# Designing a minibinder for a Pyrobaculum PadR protein

The target is a PadR N-terminal domain-containing transcription regulator from Pyrobaculum.

Target sequence: MFKRRRGLFKGVVLYLLKSKPLSGYEILKELSRLTSGKFVPSPGTLYPLLSYLEAEGLIEARESYVGRRRKKIYALTAAGEEHLAKLMDDEEFRSIIQMLEGGGREGDLLAAVRDELVYIDEVFDEIEGNDAEVLKEMLALLKRLEEKVEARLKKALGG

Starting binder: GKEDYIELLEKILEELKKEYEKVEDEEEKEKYEIAIDNLEDLIEILKKIDLPEYDYDEYERKIEKIAEENKDSPQKIVDYFSGSAIFQ

This is the structural model for those sequences.
Amino acid sequence: MFKRRRGLFKGVVLYLLKSKPLSGYEILKELSRLTSGKFVPSPGTLYPLLSYLEAEGLIEARESYVGRRRKKIYALTAAGEEHLAKLMDDEEFRSIIQMLEGGGREGDLLAAVRDELVYIDEVFDEIEGNDAEVLKEMLALLKRLEEKVEARLKKALGG
Amino acid sequence: GKEDYIELLEKILEELKKEYEKVEDEEEKEKYEIAIDNLEDLIEILKKIDLPEYDYDEYERKIEKIAEENKDSPQKIVDYFSGSAIFQ
Repeated sequence: MFKRRRGLFKGVVLYLLKSKPLSGYEILKELSRLTSGKFVPSPGTLYPLLSYLEAEGLIEARESYVGRRRKKIYALTAAGEEHLAKLMDDEEFRSIIQMLEGGGREGDLLAAVRDELVYIDEVFDEIEGNDAEVLKEMLALLKRLEEKVEARLKKALGG
Repeated sequence: GKEDYIELLEKILEELKKEYEKVEDEEEKEKYEIAIDNLEDLIEILKKIDLPEYDYDEYERKIEKIAEENKDSPQKIVDYFSGSAIFQ
């Protein structure tokens, strides 16, 4: 049973950046994968946290432009690594991390697909571009997927 | 703007704390606790730093819509701030 902890989300973000630098989108995707969709914060809660961690010197970012696209990649600083090391010495924090990772260990493939859909839905509005051909293809794919899900749901409910 | 958004978040925090006192189910209490902690952290962050690329009006509108749709039950607000993924 979880105990209440201010700043838990901060610690989880630092933990994800331990292995490699990640963009904001990649952090959301890793959270979805790690937790099987059970903990996927909105961009509205994540981005203020990332800016705060940068202002405190715990992470650093590089911006690059390809045309009009901006992409920030975040990495731990030395101070961020030190802070994370202190968090990892806390048995309660380690237990929370293990519980989050354990939640995705028994891969229910159906749940994994749901989690990818949640991730896409959460970040879609931040994806730039209105290429009509791509959007038409996406719409056709979504319609086919909807039909497949409805058929599986009907079967599951005994229909 | 920023000030209006923080004011909305503070009102939501007060409402969540009131509803939390009524919750008896252990799993639901945990969700409230996470949401409250995250919301308190977010409010603290917004008061401490400027976020030039953050669209306060967009996120204010999103939160207001969720609150209007669930006036008698804060469940979707709790899900939003606890980070629970919801695919309707």

All structures and binding effects here are model predictions, and experiments might show otherwise.

## Helix 2 and its neighbours

Q: What does E to N at binder position 33, in helix 2, do?

A: The predicted effect is positive, so this mutant replaces the starting binder as the reference, the best design so far. E33 has no lasting contact, whereas N33 grazes target F2 and K3. A shorter, neutral side chain may sit better beside the target's N-terminus.

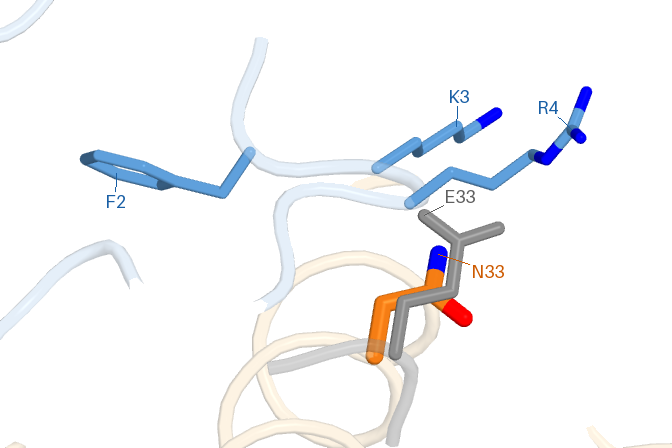
E to N at position 33 near target F2, K3 and R4, with old side chains gray, new ones orange and target residues blue. Dashes in these pictures mark polar contacts in a single prediction; the discussion ignores those that don't recur across predictions.

Q: How does the binder respond to E to I at position 30, Y to F at 54 and Y to K at 59?

A: The modelled interface deteriorates sharply, and no reliable pose emerges. In the reference, E30 brushes target M1 and F2, both tyrosines rest against target G44, and Y54 also hydrogen-bonds to its backbone. Phenylalanine cannot make that bond, though any of these substitutions could be responsible.

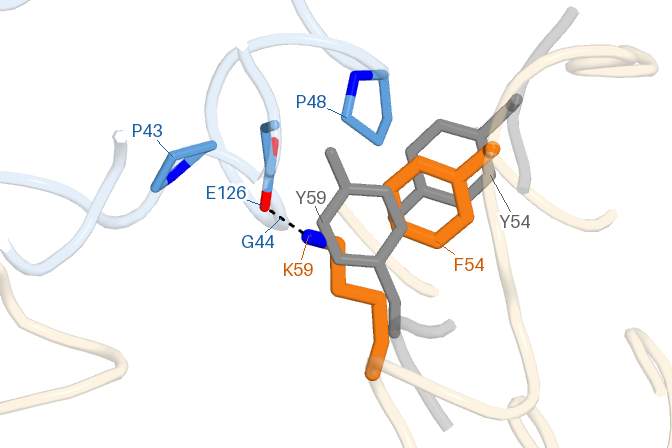
Y to F at 54 and Y to K at 59, with target P43, G44, P48 and E126.

Q: What about E to Q at position 26, E to N at 30 and D to Y at 41?

A: This mutant is far inferior by the score and cannot be placed confidently. Binder E26 and E30 make little contact, but D41 forms a salt bridge with target R6 and a hydrogen bond to the G7 backbone. Replacing it with a bulky, uncharged ring is the likeliest cause.

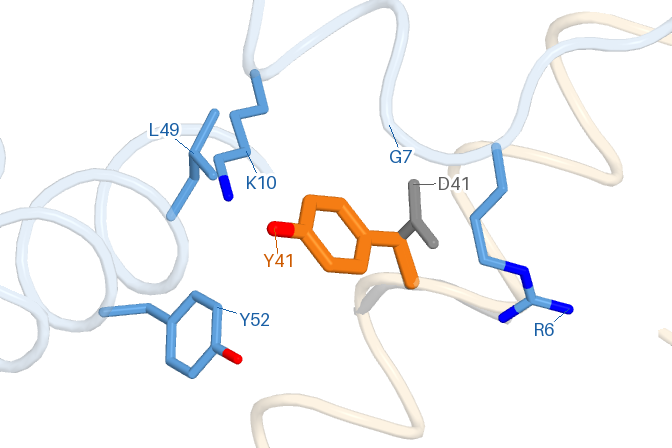
D to Y at 41, with target R6, G7, K10, L49 and Y52.

## Helices 3 and 4 and the binder's tail

Q: What follows from Y to Q at position 80, in helix 4, and I to K at 86, in the tail?

A: The modelled interaction gets weaker. Y80 lies against target S42 and hydrogen-bonds to it, while Q80 hardly reaches it. I86 only skims target G37, and K86 brings a positive charge near target R114. Lost contact and repulsion may both contribute.

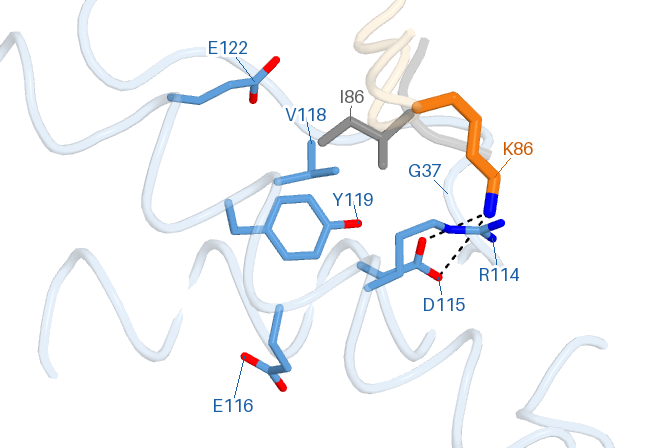
I to K at 86, with target residues including G37, R114 and V118.

Q: How do Y to T at position 59, G to V at 83 and S to T at 84 fare?

A: They are predicted to weaken binding greatly, leaving the pose uncertain. In the reference, Y59 contacts target G44, S84 grazes target K38, and G83 makes a backbone-to-backbone hydrogen bond with target V40. A branched valine may disfavor the backbone shape that this bond needs.

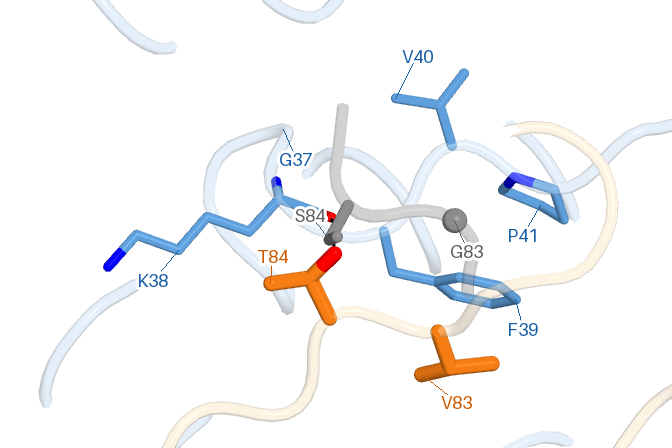
G to V at 83 and S to T at 84, with target G37 through P41.

Q: And E to R at position 58, in helix 3, with I to H at 86?

A: The modelled interface improves, and both substitutions enter the reference. E58 lies at the edge of target D125, another acid, whereas R58 forms a salt bridge with target E126. H86 has no stable contact in this model, so the charge reversal is the more plausible explanation.

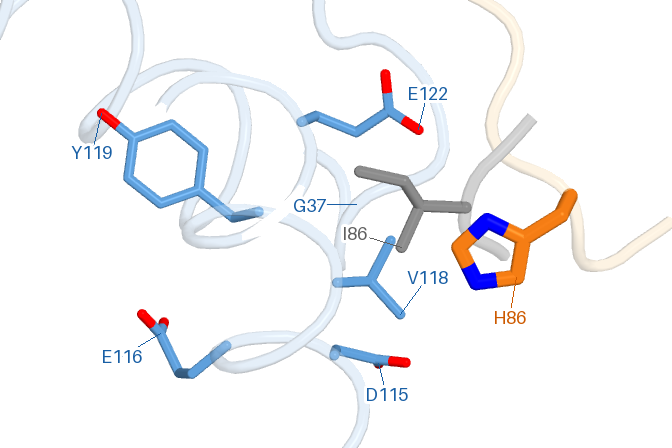
I to H at 86, with target residues including G37, V118 and E122.

## Along the face of helix 2

Q: What happens with E to D at position 30, E to Q at 44 and I to V at 45?

A: The predicted effect is strongly negative, with no dependable pose. In the reference, E30 rests on target F2, E44 pairs with target R6, and I45 nestles against target P48, L49 and Y52. Removing a charge and trimming these side chains may loosen several contacts at once.

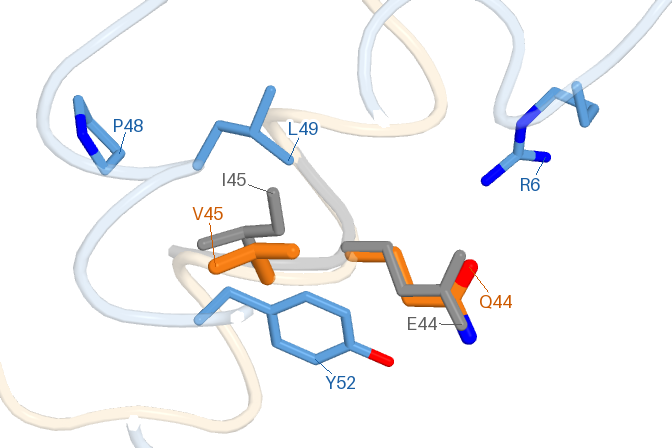
I to V at 45 and E to Q at 44, laid onto the reference pose, with target R6, P48, L49 and Y52.

Q: What comes of D to P at position 37, L to A at 42 and I to F at 45?

A: The modelled interaction gets much weaker, and the binder's placement is unresolved. Binder D37 normally forms a salt bridge with target R4 and a hydrogen bond to the R5 backbone, while L42 covers target T45 and P48. Proline may distort the helix, alanine may leave a gap, and phenylalanine may crowd the space I45 fills.

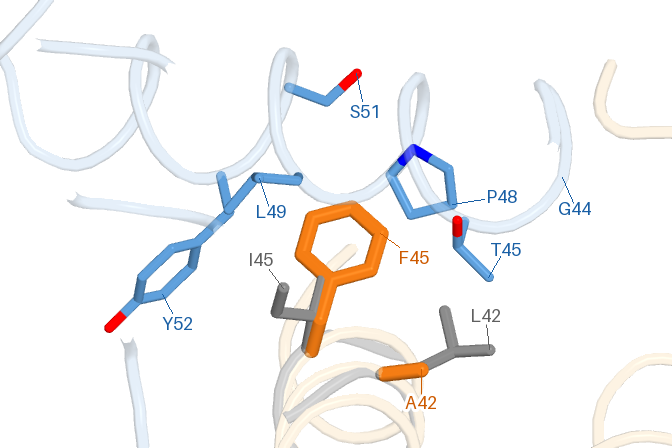
I to F at 45 and L to A at 42, laid onto the reference pose, with target residues including T45, P48 and Y52.

Q: How about I to L at position 34, E to D at 44 and S to T at 84?

A: This mutant is superior by the score and becomes the reference. L34 keeps the contact with target F2 and adds F39, perhaps fitting these aromatics better, and binder N33 gains contact with target K3. D44 only grazes target R6 here, losing the salt bridge. T84 still skims target K38, so it is probably not what harmed the earlier mutant containing it.

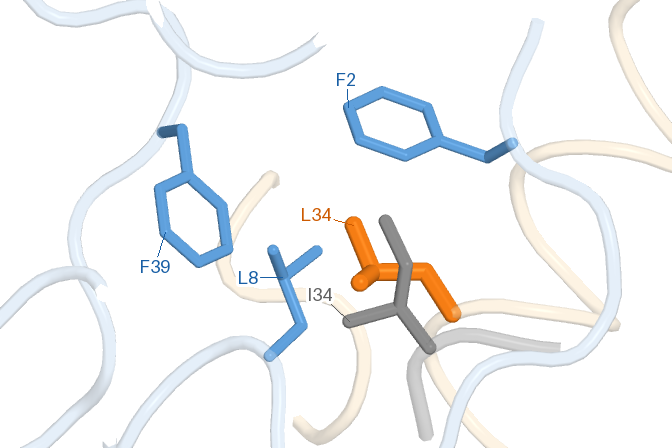
I to L at 34, with target F2, L8 and F39.

## Charged and aromatic positions across the interface

Q: What is the effect of D to K at position 44, Y to F at 59 and F to M at 87?

A: The modelled interface deteriorates badly. K44 puts a positive charge beside target R6, and F59 still touches target G44 but loses the tyrosine's hydrogen bond to E126. Although M87 gains contact with target K38, binder N33 and D37 lose contacts with target F2, K3 and R5. Repulsion may be dislodging that segment.

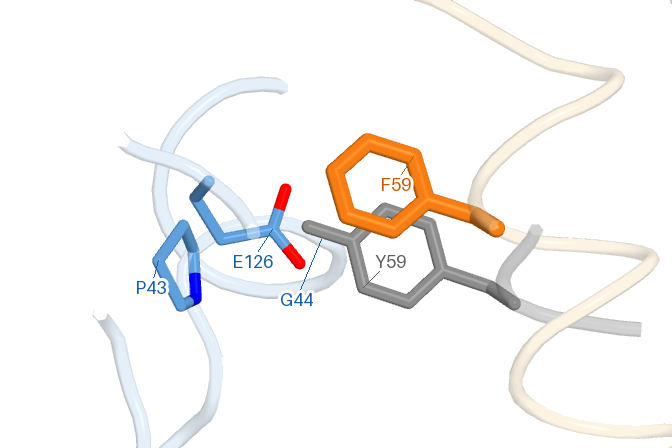
Y to F at 59, with target P43, G44 and E126.

Q: What do E to K at position 15, L to F at 46 and S to A at 82 bring?

A: They are predicted to strengthen binding, and all three are kept. Position 15, in helix 1, stays off the interface, F46 meets target P48 as leucine did, and A82 brushes target F39 as serine did. Binder K48 gains contact with target Y52, while binder R58 loses a salt bridge with target D125. These contacts do not clearly explain the gain.

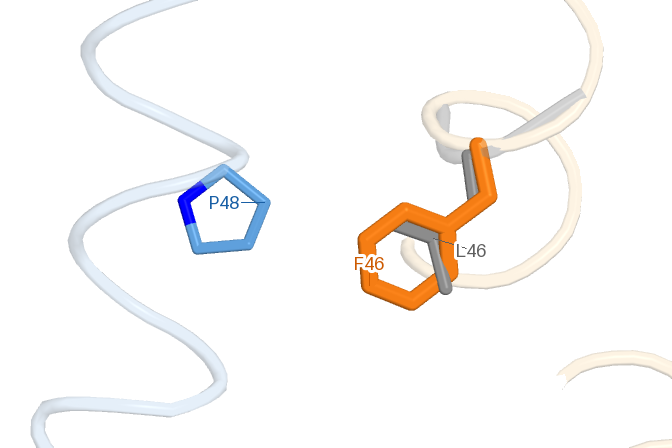
L to F at 46, with target P48.

Q: Where do E to R at position 40, L to E at 42 and D to E at 44 lead?

A: The predicted effect is heavily negative. E40 forms salt bridges with target R4 and R6, whereas R40 faces R6 with a like charge. E42 hydrogen-bonds to target T45 but gives up P48, and binder E30 and N33 lose contacts with target F2 and K3. Both D44 and E44 pair with R6 in these models, which points to the other two substitutions.

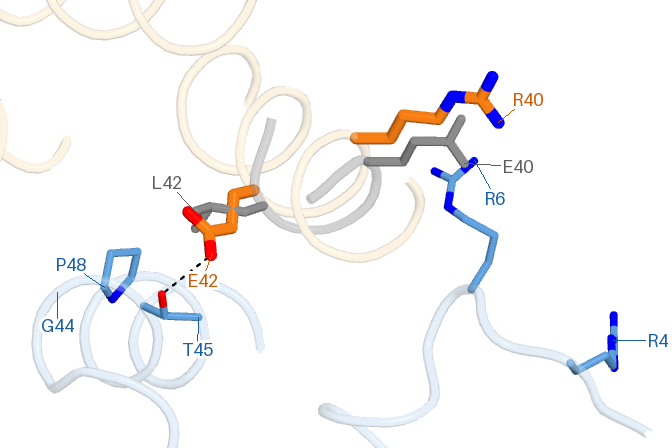
E to R at 40 and L to E at 42, with target R4, R6, G44, T45 and P48.

## Contacts with the target's N-terminus and flanking patches

Q: How does the binder take E to D at position 40, R to M at 58 and F to A at 87?

A: The mutant is far inferior by the score, and its pose is unreliable. Methionine cannot keep the salt bridge to target E126, and alanine removes the ring that rests on target G37 and K38. The shorter D40 may also struggle to span target R4 and R6.

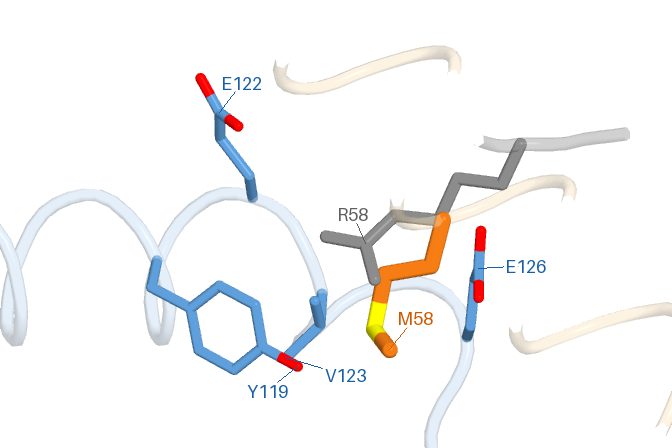
R to M at 58, with target Y119, E122, V123 and E126.

Q: What does E to P at position 30 do alone?

A: It is predicted to weaken binding severely, and no convincing pose remains. E30 lies against target M1 and F2. Proline lacks its reach and has no backbone amide hydrogen, so it may both lose those contacts and disturb helix 2.

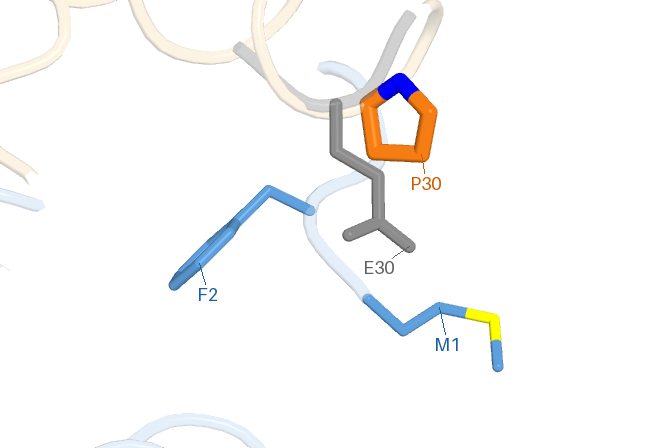
E to P at 30, laid onto the reference pose, with target M1 and F2.

Q: What results from N to D at position 33, A to F at 82 and H to L at 86?

A: The modelled interaction gets far weaker, with no settled pose. In the reference, N33 hydrogen-bonds to the backbone of target F2, A82 grazes target F39, and H86 now sits against target V40 and V118. Aspartate lacks asparagine's donor group and F82 may be too bulky, but their individual effects are unknown.

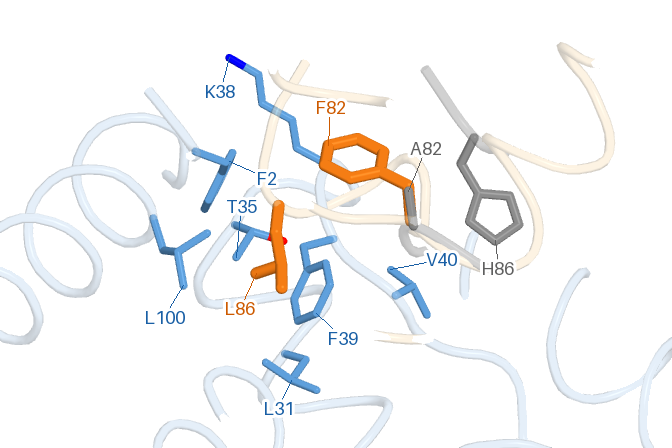
H to L at 86 and A to F at 82, laid onto the reference pose, with target residues including K38, F39 and V40.

## What this target wants

The best design carries K15, N33, L34, D44, F46, R58, A82, T84 and H86. It is far superior to the start by the score, and its interface is confidently predicted.

Final binder: GKEDYIELLEKILEKLKKEYEKVEDEEEKEKYNLAIDNLEDLIDIFKKIDLPEYDYDRYERKIEKIAEENKDSPQKIVDYFAGTAHFQ

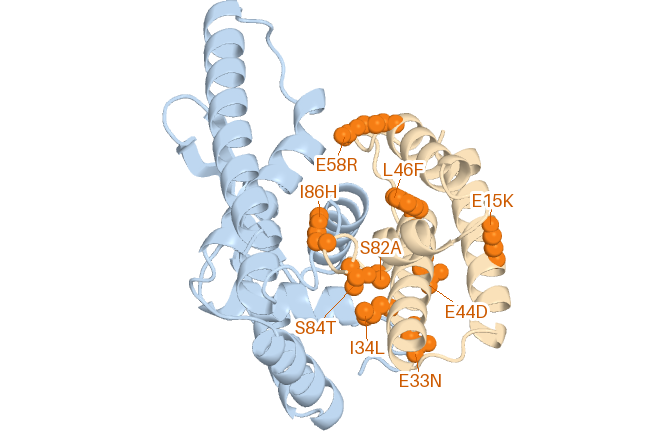
The final complex, target pale blue and binder pale orange, with side chains that differ from the start as orange spheres.

The predictions favor acids at binder positions 37, 40, 41 and 44, facing the target's R4 and R6 region, and bases at 58 and 62, opposite target E126 and E122. Binder E30, N33 and L34 hold the target's N-terminus around F2. Hydrophobic side chains at binder 42, 45, 46, 49 and 51 cover the target surface around P48 and Y52.

The models also favor keeping binder tyrosines 54, 59 and 80 against target G44 and S42, glycine at 83 beside target V40, and rings at 86 and 87. They argue against proline in helix 2, positive charge near target R6 or R114, and shrinking or charging the hydrophobic patch. Most substitutions are tested in groups, so these individual preferences remain inferences.